Target, the Xcc1710-like domain-containing protein: MKFAEDNNKDQYQITAYDDDSVHVNDKAFNKGFIVMPKHFIHDWQPQHYADLHVTDLDILFNLKPSVILLGTGAKQIFPPKEIYLAFVKSGIGFEIMDTQAACRTFNILMSEDRNVAAAMFIS

Starting nanobody, numbered sequentially along the chain: QVQLQESGGGLVQAGGSLRLSCAASGSIVSRSQATWYRQAPGKQREWVATMLPFVGIFYASSVEGRFTLSRDNAKNTVYLQMNSLKPEDTAVYYCNLIRLGIQYWGQGTQVTVSS

Co-folded model of the target and the binder:
């Protein structure tokens, strides 16, 4: 146990994942969600990656994370140009990847005490 | 610890050209989101251009067609070629690199375009 990484913080963690679901604090989720160390939004309007619109990103930008991970489901799916431009104009660093890669990256950034937001789509 | 140093600014007549450089002290440029911002006195910082690795380059409408963003990965340097400069381009230009949420900023380089 690392002394400087206080494990008694009440944080959201990704505890398991597969092609059908992602577990946040041991509960399974299979629709779109946003998770951060201190915030969890499981009723995010876009339920699936194909439903994502530019205006759905405002909640991510308003949370002001230091980095955003966009998990696009079983495969990496490059978004339309307007989605890229919205991220660019936000000034917040972002990465787009398949959801299992995003889960692994979220856990790594959490272990570094980073204020990461993961916007995850299972399908 | 990566540090950024901008250079290439100066005084130039309208219609002239300048090439700004943003040199990183570590091998970070090839995988970073690279952005130039500018800020004129009394104004908010303005987005100029961004290069996303493996995706493409995006420009603000005010500079598109006149400015070209590029990089040299071997030199760990990002360039902003500025052609057909206008007095409205006068500002301090800042380089920003972002990798996995870590942001690196330079100190800025002054560009002054006289009419």
């Amino acid at each position: 146990m690392k002394f400087a990484e206080d494990n008694n913080k009440d944080q959201y963690q990704i505890t398991a994942y597969d092609d059908d679901s992602v577990h946040v604090n041991d509960k399974a989720f299979n629709k779109g969600f946003i998770v951060m160390p201190k915030h969890f939004i499981h009723d995010w309007q876009p339920q699936h990656y194909a439903d994502l619109h530019v205006t759905d990103l405002d909640i991510l930008f308003n949370l002001k994370p230091s980095v955003i991970l966009l998990g696009t489901g079983a495969k990496q799916i490059f978004p339309p140009k307007e989605i890229y431009l919205a991220f660019v104009k936000s000034g917040i660093g972002f990465e787009i990847m398949d959801t299992q890669a995003a889960c692994r990256t979220f856990n790594i950034l959490m272990s570094e005490d980073r204020n990461v937001a993961a916007a995850m789509f299972i399908s | 610890q990566v540090q950024l140093q901008e250079s290439g600014g100066g005084l130039v007549q309208a219609g002239g050209s300048l090439r700004l450089s943003c040199a990183a002290s570590g091998s970070i440029v090839s995988r970073s989101q690279a952005t130039w911002y500018r800020q004129a006195p009394g104004k908010q910082r303005e987005w100029v251009a961004t290069m996303l690795p493996f995706v493409g380059i995006f420009y603000a409408s005010s500079v598109e067609g006149r400015f070209t963003l590029s990089r040299d990965n071997a030199k760990n340097t990002v360039y902003l070629q500025m052609n057909s400069l206008k007095p409205e381009d006068t500002a301090v230009y800042y380089c920003n690199l972002i990798r996995l949420g870590i942001q690196y900023w330079g100190q800025g380089t002054q560009v002054t375009v006289s009419s």

All structures and outcomes below are computed predictions, and none has been measured in the lab.

## Round 1: G101->W

G101, in the binder's CDR3, only grazed target S66, V67 and R114. Placing G101->W in the template (the best design so far) shifted predicted binding very unfavorably. The model found no reliable pose. The large, rigid indole may simply not have fitted beside these residues, and the change was dropped.

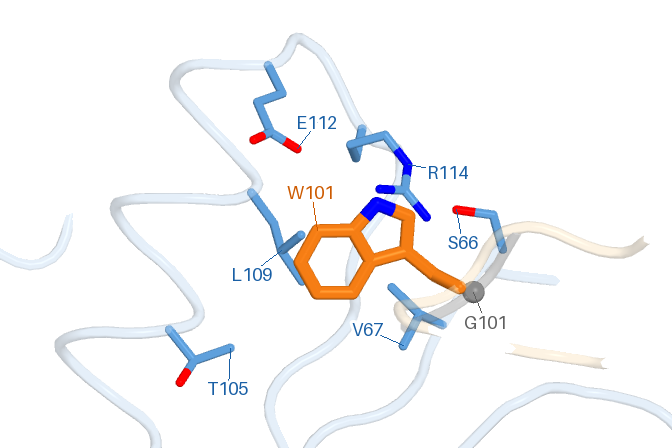
G101->W laid onto the template's pose near V67, L109 and R114, with the old side chain gray, the new one orange and target residues blue. Throughout, dashed lines are the polar contacts of just the one model drawn; only those that persist from model to model count as bonds in the text.

## Round 2: L52->V

The binder was altered by L52->V in CDR2, where leucine rested against target Y84, V88 and F94. Its predicted grip was loosened, and no trustworthy pose emerged. Valine is shorter and branches right next to the backbone, so it probably could not reach as far into this hydrophobic patch. L52 stayed.

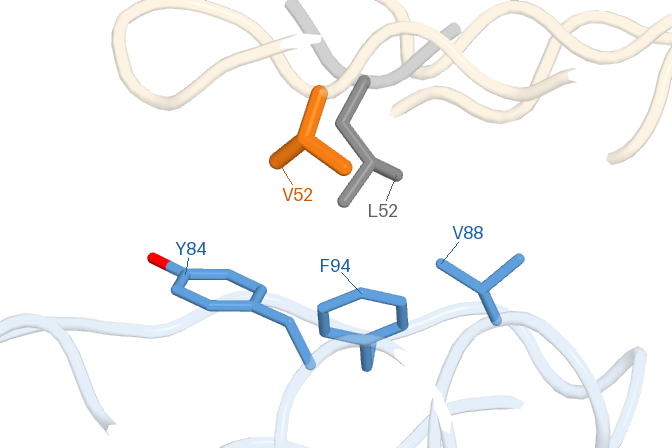
L52->V with target Y84, V88 and F94.

## Round 3: I98->Q

I98 in CDR3 lay against target G93. The I98->Q variant was predicted to perform on par with the template. Glutamine kept the G93 contact and hydrogen-bonded to the backbone of target F94. Elsewhere, the backbone of binder G101 gained a hydrogen bond to target R114, while binder L52 lost touch with target V88. Gains and losses apparently cancelled, and the change was not kept.

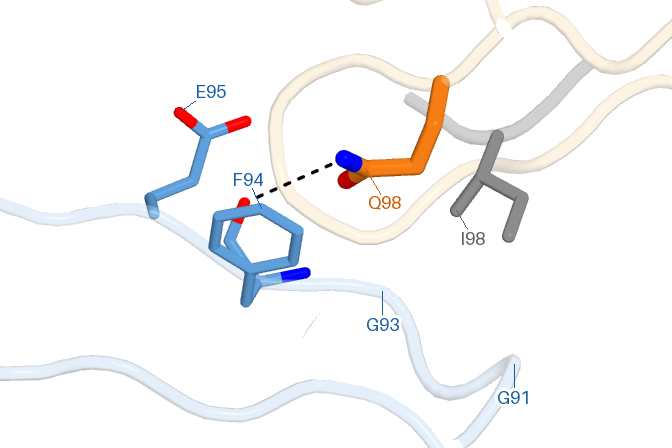
I98->Q with target G93, F94 and E95.

## Round 4: V55->S

V55 in CDR2 leaned on the ring of Y84, in a target helix. V55->S moved modelled binding sharply in the unfavorable direction, leaving the complex without a dependable pose. A small polar serine offers little surface to an aromatic ring, which may explain the loss. The template kept valine.

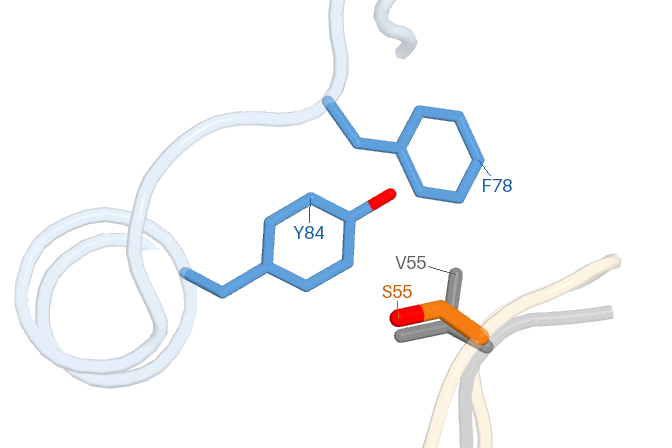
V55->S beside target F78 and Y84.

## Round 5: F58->W

Next came F58->W, replacing a CDR2 ring that sat on K81, Y84 and L85 of that same target helix. The binder's computed hold became much weaker, and it could not be placed with confidence. Tryptophan is also aromatic, but its fused rings may have been too wide for this spot. It was discarded.

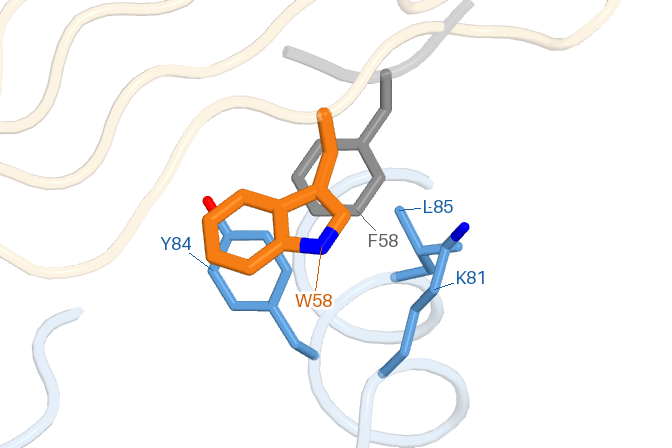
F58->W against target K81, Y84 and L85.

## Round 6: L100->F

L100 in CDR3 packed against target E95 and hydrogen-bonded through its backbone to target R114. The L100->F variant fared far worse than the template in the prediction, with no convincing pose. Phenylalanine preserves the hydrophobic character, so the likelier problem was its larger, flatter shape. L100 was retained.

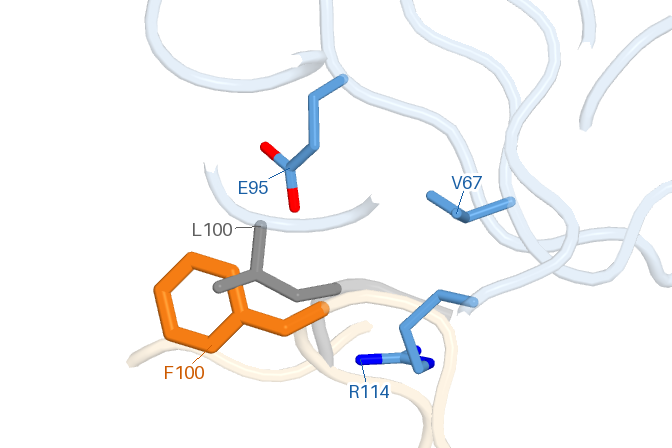
L100->F overlaid on the template's pose, with target V67, E95 and R114.

## Round 7: V55->Y

V55->Y replaced the CDR2 valine that touched target Y84, and it left predicted binding about where it was. Tyrosine still packed on Y84 and added a hydrogen bond to the backbone of target K81, while binder F58 picked up target V88. The position evidently had room for a ring, but extra contacts did not amount to a better design. Valine remained.

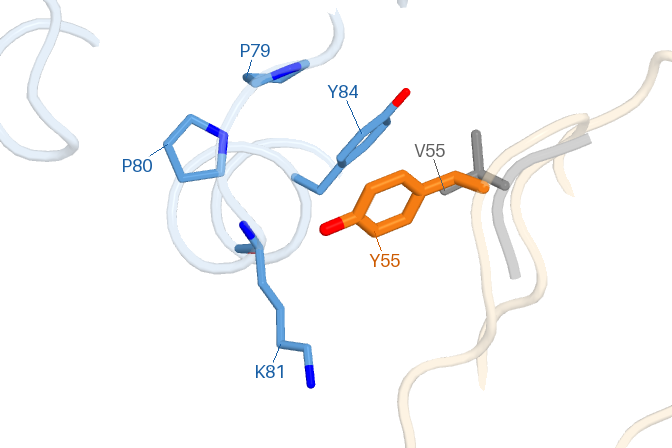
V55->Y with target P79, P80, K81 and Y84.

## Round 8: L100->P

The binder took L100->P, at the leucine whose side chain met target E95 and whose backbone bonded to target R114. Its expected grip slackened greatly, and no pose was well supported. Proline restricts backbone angles and lacks an amide hydrogen, so it may have distorted this stretch of CDR3, besides removing leucine's reach. It was not adopted.

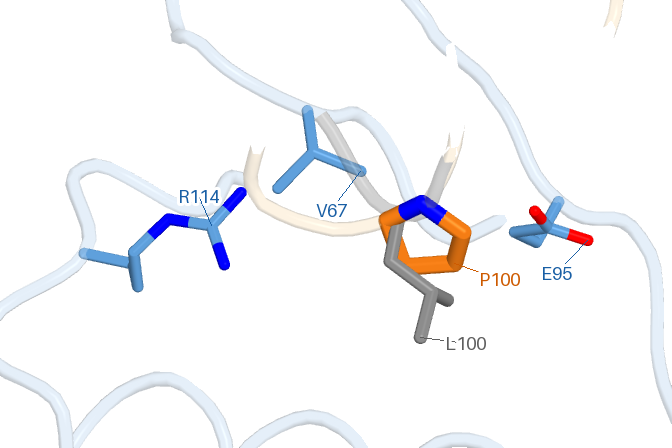
L100->P superimposed on the template's pose near target V67, E95 and R114.

## Round 9: F58->Y

F58->Y added just a hydroxyl to the binder ring lying across target K81, Y84 and L85. This variant was computed to do far worse than the template and gave no reliable pose. Together with the tryptophan result, that suggests a snug site that accepts neither extra size nor a polar group on the ring. F58 stayed.

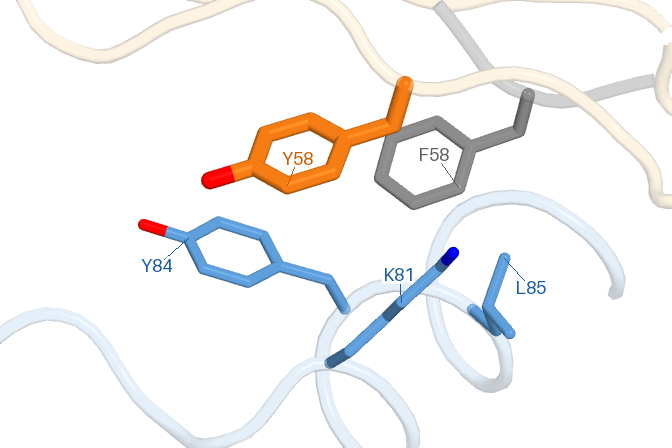
F58->Y with target K81, Y84 and L85.

## Round 10: I98->Y

I98->Y, at the CDR3 residue resting on target G93, pushed predicted binding strongly the unfavorable way. The model could not settle on a binding mode. Since glutamine had been tolerated, polarity alone was an unlikely cause. More plausibly, a rigid ring was too bulky so close to the target's backbone. Isoleucine was kept.

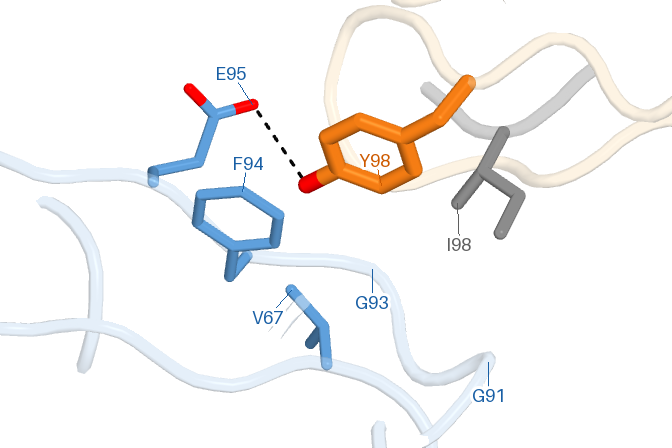
I98->Y near target G91, G93, F94 and E95.

## Round 11: L100->G

L100->G removed the binder side chain that lay on target E95, at the residue whose backbone bonded to target R114. The modelled grip was much loosened, with no credible pose. Glycine gives up packing and makes a loop more flexible. With phenylalanine and proline also disfavored, this template seemed to depend on leucine's particular size and shape, and it kept L100.

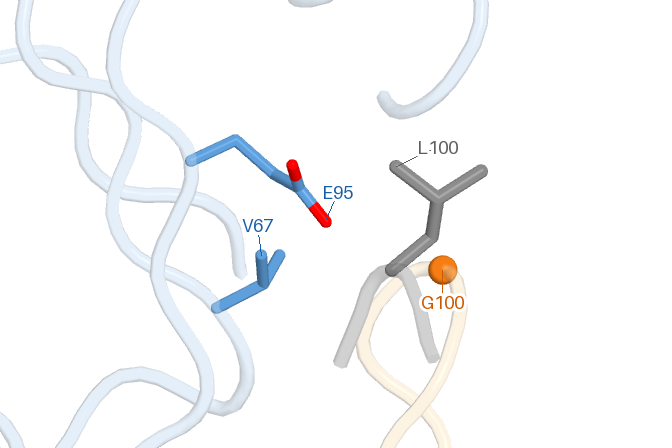
L100->G laid onto the template's pose beside target V67 and E95.

## Round 12: Q33->E

Q33 in CDR1 made only glancing contact with target V88, I92, G93 and F94. The Q33->E variant was predicted to perform far below the template and lacked a dependable pose. The two side chains are almost the same shape, which points to charge: a carboxylate is costly to bury among hydrophobic groups and backbone carbonyls. The change was dropped.

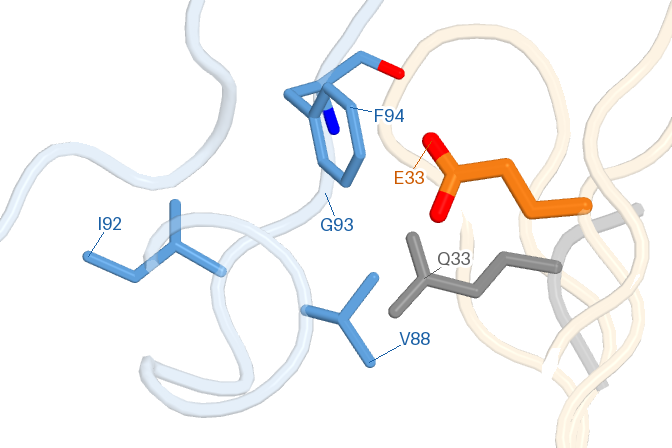
Q33->E with target V88, I92, G93 and F94.

## Round 13: V55->M

V55->M swapped the binder's valine on target Y84 for a longer, flexible side chain. Computed binding shifted very unfavorably, and no pose could be trusted. The contacts do not explain this well, since methionine is hydrophobic and the larger tyrosine was tolerated. Perhaps the site prefers a more rigid surface against Y84. V55 stayed.

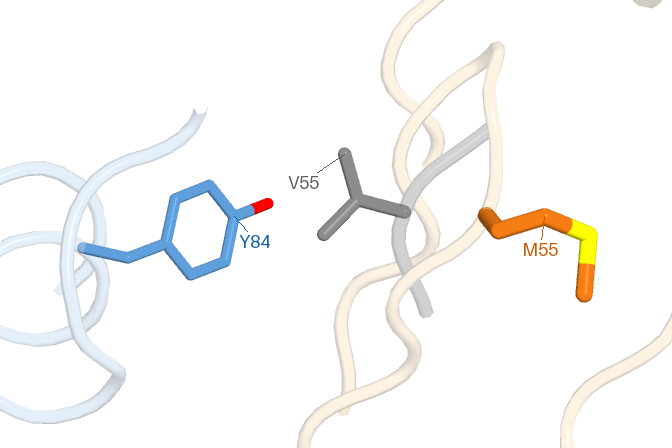
V55->M next to target Y84.

## Round 14: R99->Y

The binder was changed by R99->Y in CDR3, where arginine formed a salt bridge with E95 on a target strand. Its predicted hold weakened greatly, and the model offered no convincing placement. Tyrosine cannot supply a positive charge, so E95 probably lost a partner that mattered to this pose. R99 was retained.

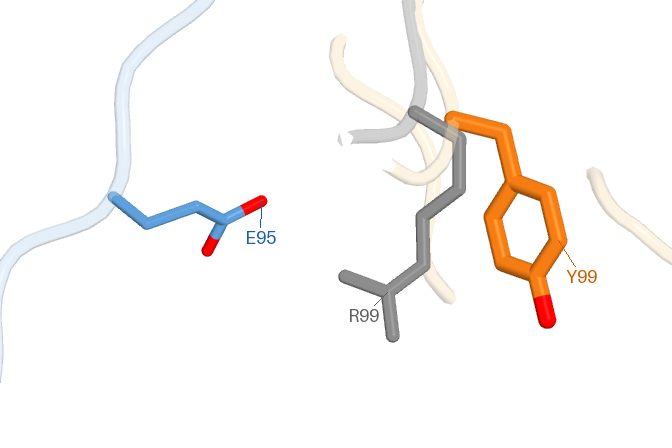
R99->Y overlaid on the template's pose, with target E95.

## Round 15: L52->R

L52->R put a long, charged side chain in place of the CDR2 leucine on target Y84, V88 and F94. The variant was predicted to outperform the template, and it became the new template.

The pose shifted. R52 packed against target F78 and Y84 and formed a salt bridge with target E95. Binder Q33 now packed on and hydrogen-bonded to Y84, and framework Y37 hydrogen-bonded to the backbone of target V88. In exchange, binder V55 left Y84 and binder L100 lost its backbone bond to target R114. Arginine likely suited the site because it can lie along aromatic rings while its charged tip reaches an acid, though the rearrangement may have contributed too.

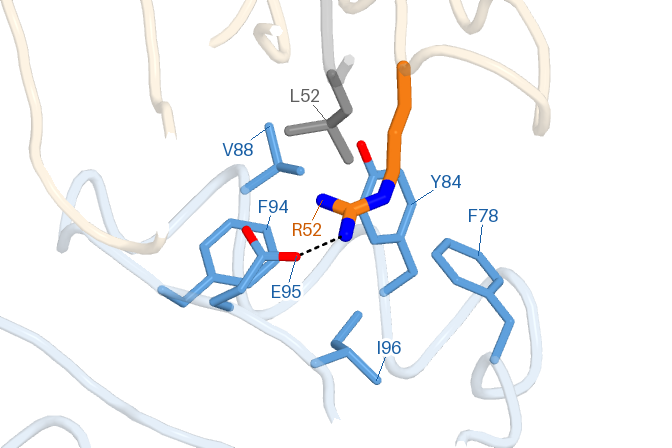
L52->R with target F78, Y84, V88, F94 and E95.

## Round 16: R52->K

Binder R52 now touched target F78 and Y84 and paired with target E95. R52->K shifted expected binding unfavorably. Lysine kept both aromatic contacts but did not make the salt bridge. The backbone of binder G101 gained a hydrogen bond to E95, and binder Q103 lost contact with target I92. Positive charge alone was apparently not enough, and arginine's longer reach and broad guanidinium group seemed to matter. R52 stayed.

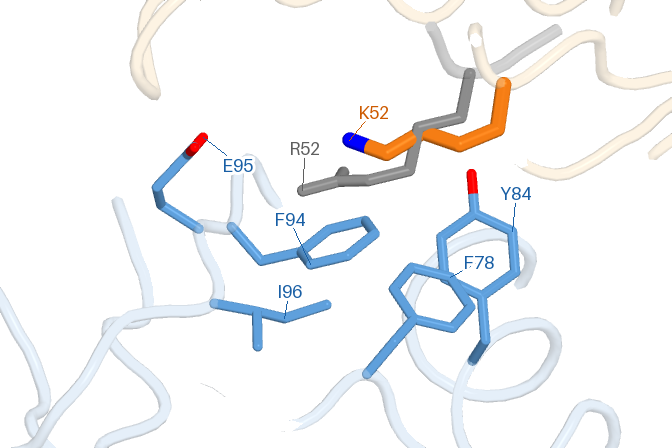
R52->K with target F78, Y84 and E95.

## Round 17: G101->L

In the shifted pose, binder G101 just brushed target V67, G93, F94 and E95. With G101->L, the predicted grip tightened, and this design became the template.

L101 packed on V67, L69 and E95 in the target's strands, and its backbone hydrogen-bonded to target R114. That apparently outweighed the packing lost between binder Q33 and target Y84, binder I98 and target F94, and binder I102 and target R114. Leucine probably covered a hydrophobic patch that glycine had left bare. Tryptophan may have been too large in round 1, although it was tried in the earlier pose, so the comparison is imperfect.

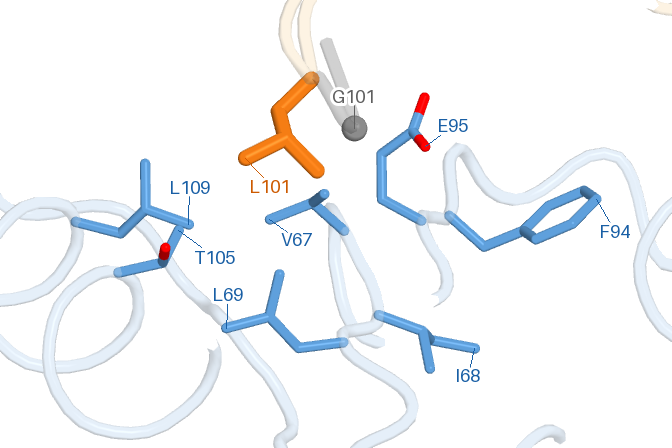
G101->L with target V67, L69, F94 and E95.

## Round 18: R52->L

R52->L restored the original leucine in place of the binder arginine that contacted target F78, Y84 and E95. The variant did far worse than the template in the model and had no reliable pose. Leucine cannot form the salt bridge, and L101 did not compensate. This variant was simply the starting sequence with G101->L, so the benefit of L101 probably depended on the pose that R52 supported. Arginine was kept.

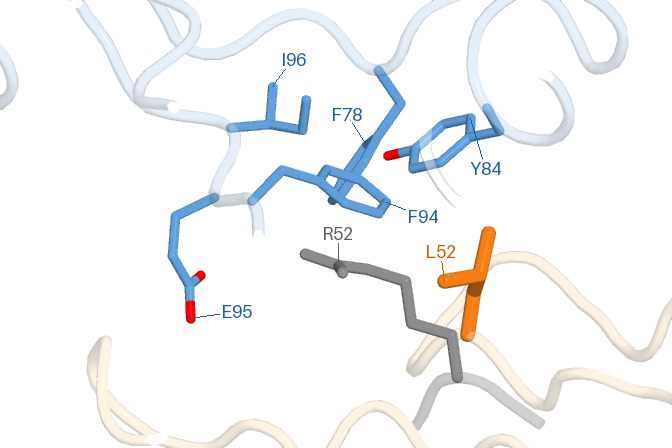
R52->L near target F78, Y84, F94 and E95.

## Round 19: T50->S

T50 in CDR2 packed on target V88. T50->S, which removes only a methyl group, shifted predicted binding very unfavorably. Serine barely reached target Y84 and V88, and binder Q33 regaining its packing on Y84 did not make up for it. The methyl likely filled a small hydrophobic gap against the helix. T50 stayed.

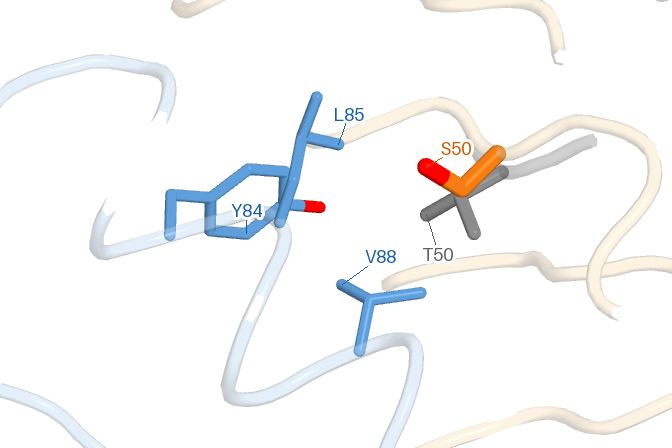
T50->S with target Y84, L85 and V88.

## The best design and what the target favors

The best design carried L52->R + G101->L. It was predicted to bind far better than the starting nanobody, with a confidently modelled interface.

Final sequence: QVQLQESGGGLVQAGGSLRLSCAASGSIVSRSQATWYRQAPGKQREWVATMRPFVGIFYASSVEGRFTLSRDNAKNTVYLQMNSLKPEDTAVYYCNLIRLLIQYWGQGTQVTVSS

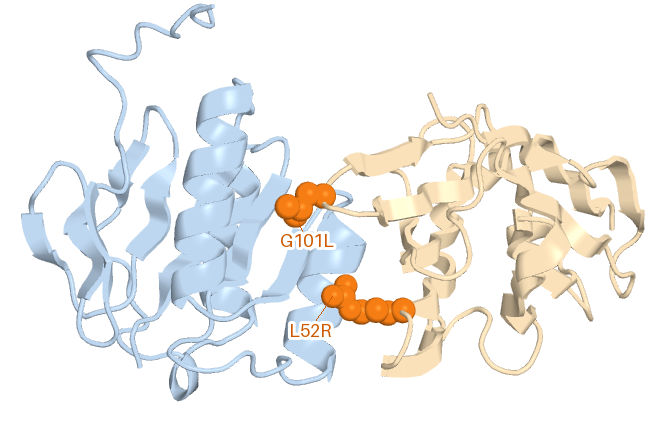
The final complex, with the target pale blue, the binder pale orange and the side chains that differ from the start as orange spheres.

The predictions favor closely fitted, mostly hydrophobic cover for the target's helix. Binder W47 lay on L85, V88 and K89, binder T50 on V88, and binder F58 on K81, Y84 and L85. They also favor arginine at binder position 52, packing on target F78 and Y84 while pairing with E95, and a medium-sized aliphatic residue at 101, covering target V67 and L69. Binder V55 ended up on target F78. Neutral polar groups completed the interface, with hydrogen bonds from binder Q33 to target Y84 and from binder Y37 and Q103 to the backbone of target V88 and G91. W47, Y37 and Q103 were never varied, so their importance is inferred from contacts alone.

The predictions argue against trimming the binder's T50 to serine or replacing R52 with lysine or leucine. In the starting pose, they also disfavored valine at 52, an acid at 33, serine or methionine at 55, larger rings at 58, and tyrosine at 98 or tryptophan at 101. Binder R99 and L100 tolerated none of the replacements tried there, though neither was a main contact in the final model. Overall, the modelled target favors a well-placed positive partner for E95 and side chains that fill its hydrophobic patches without crowding them.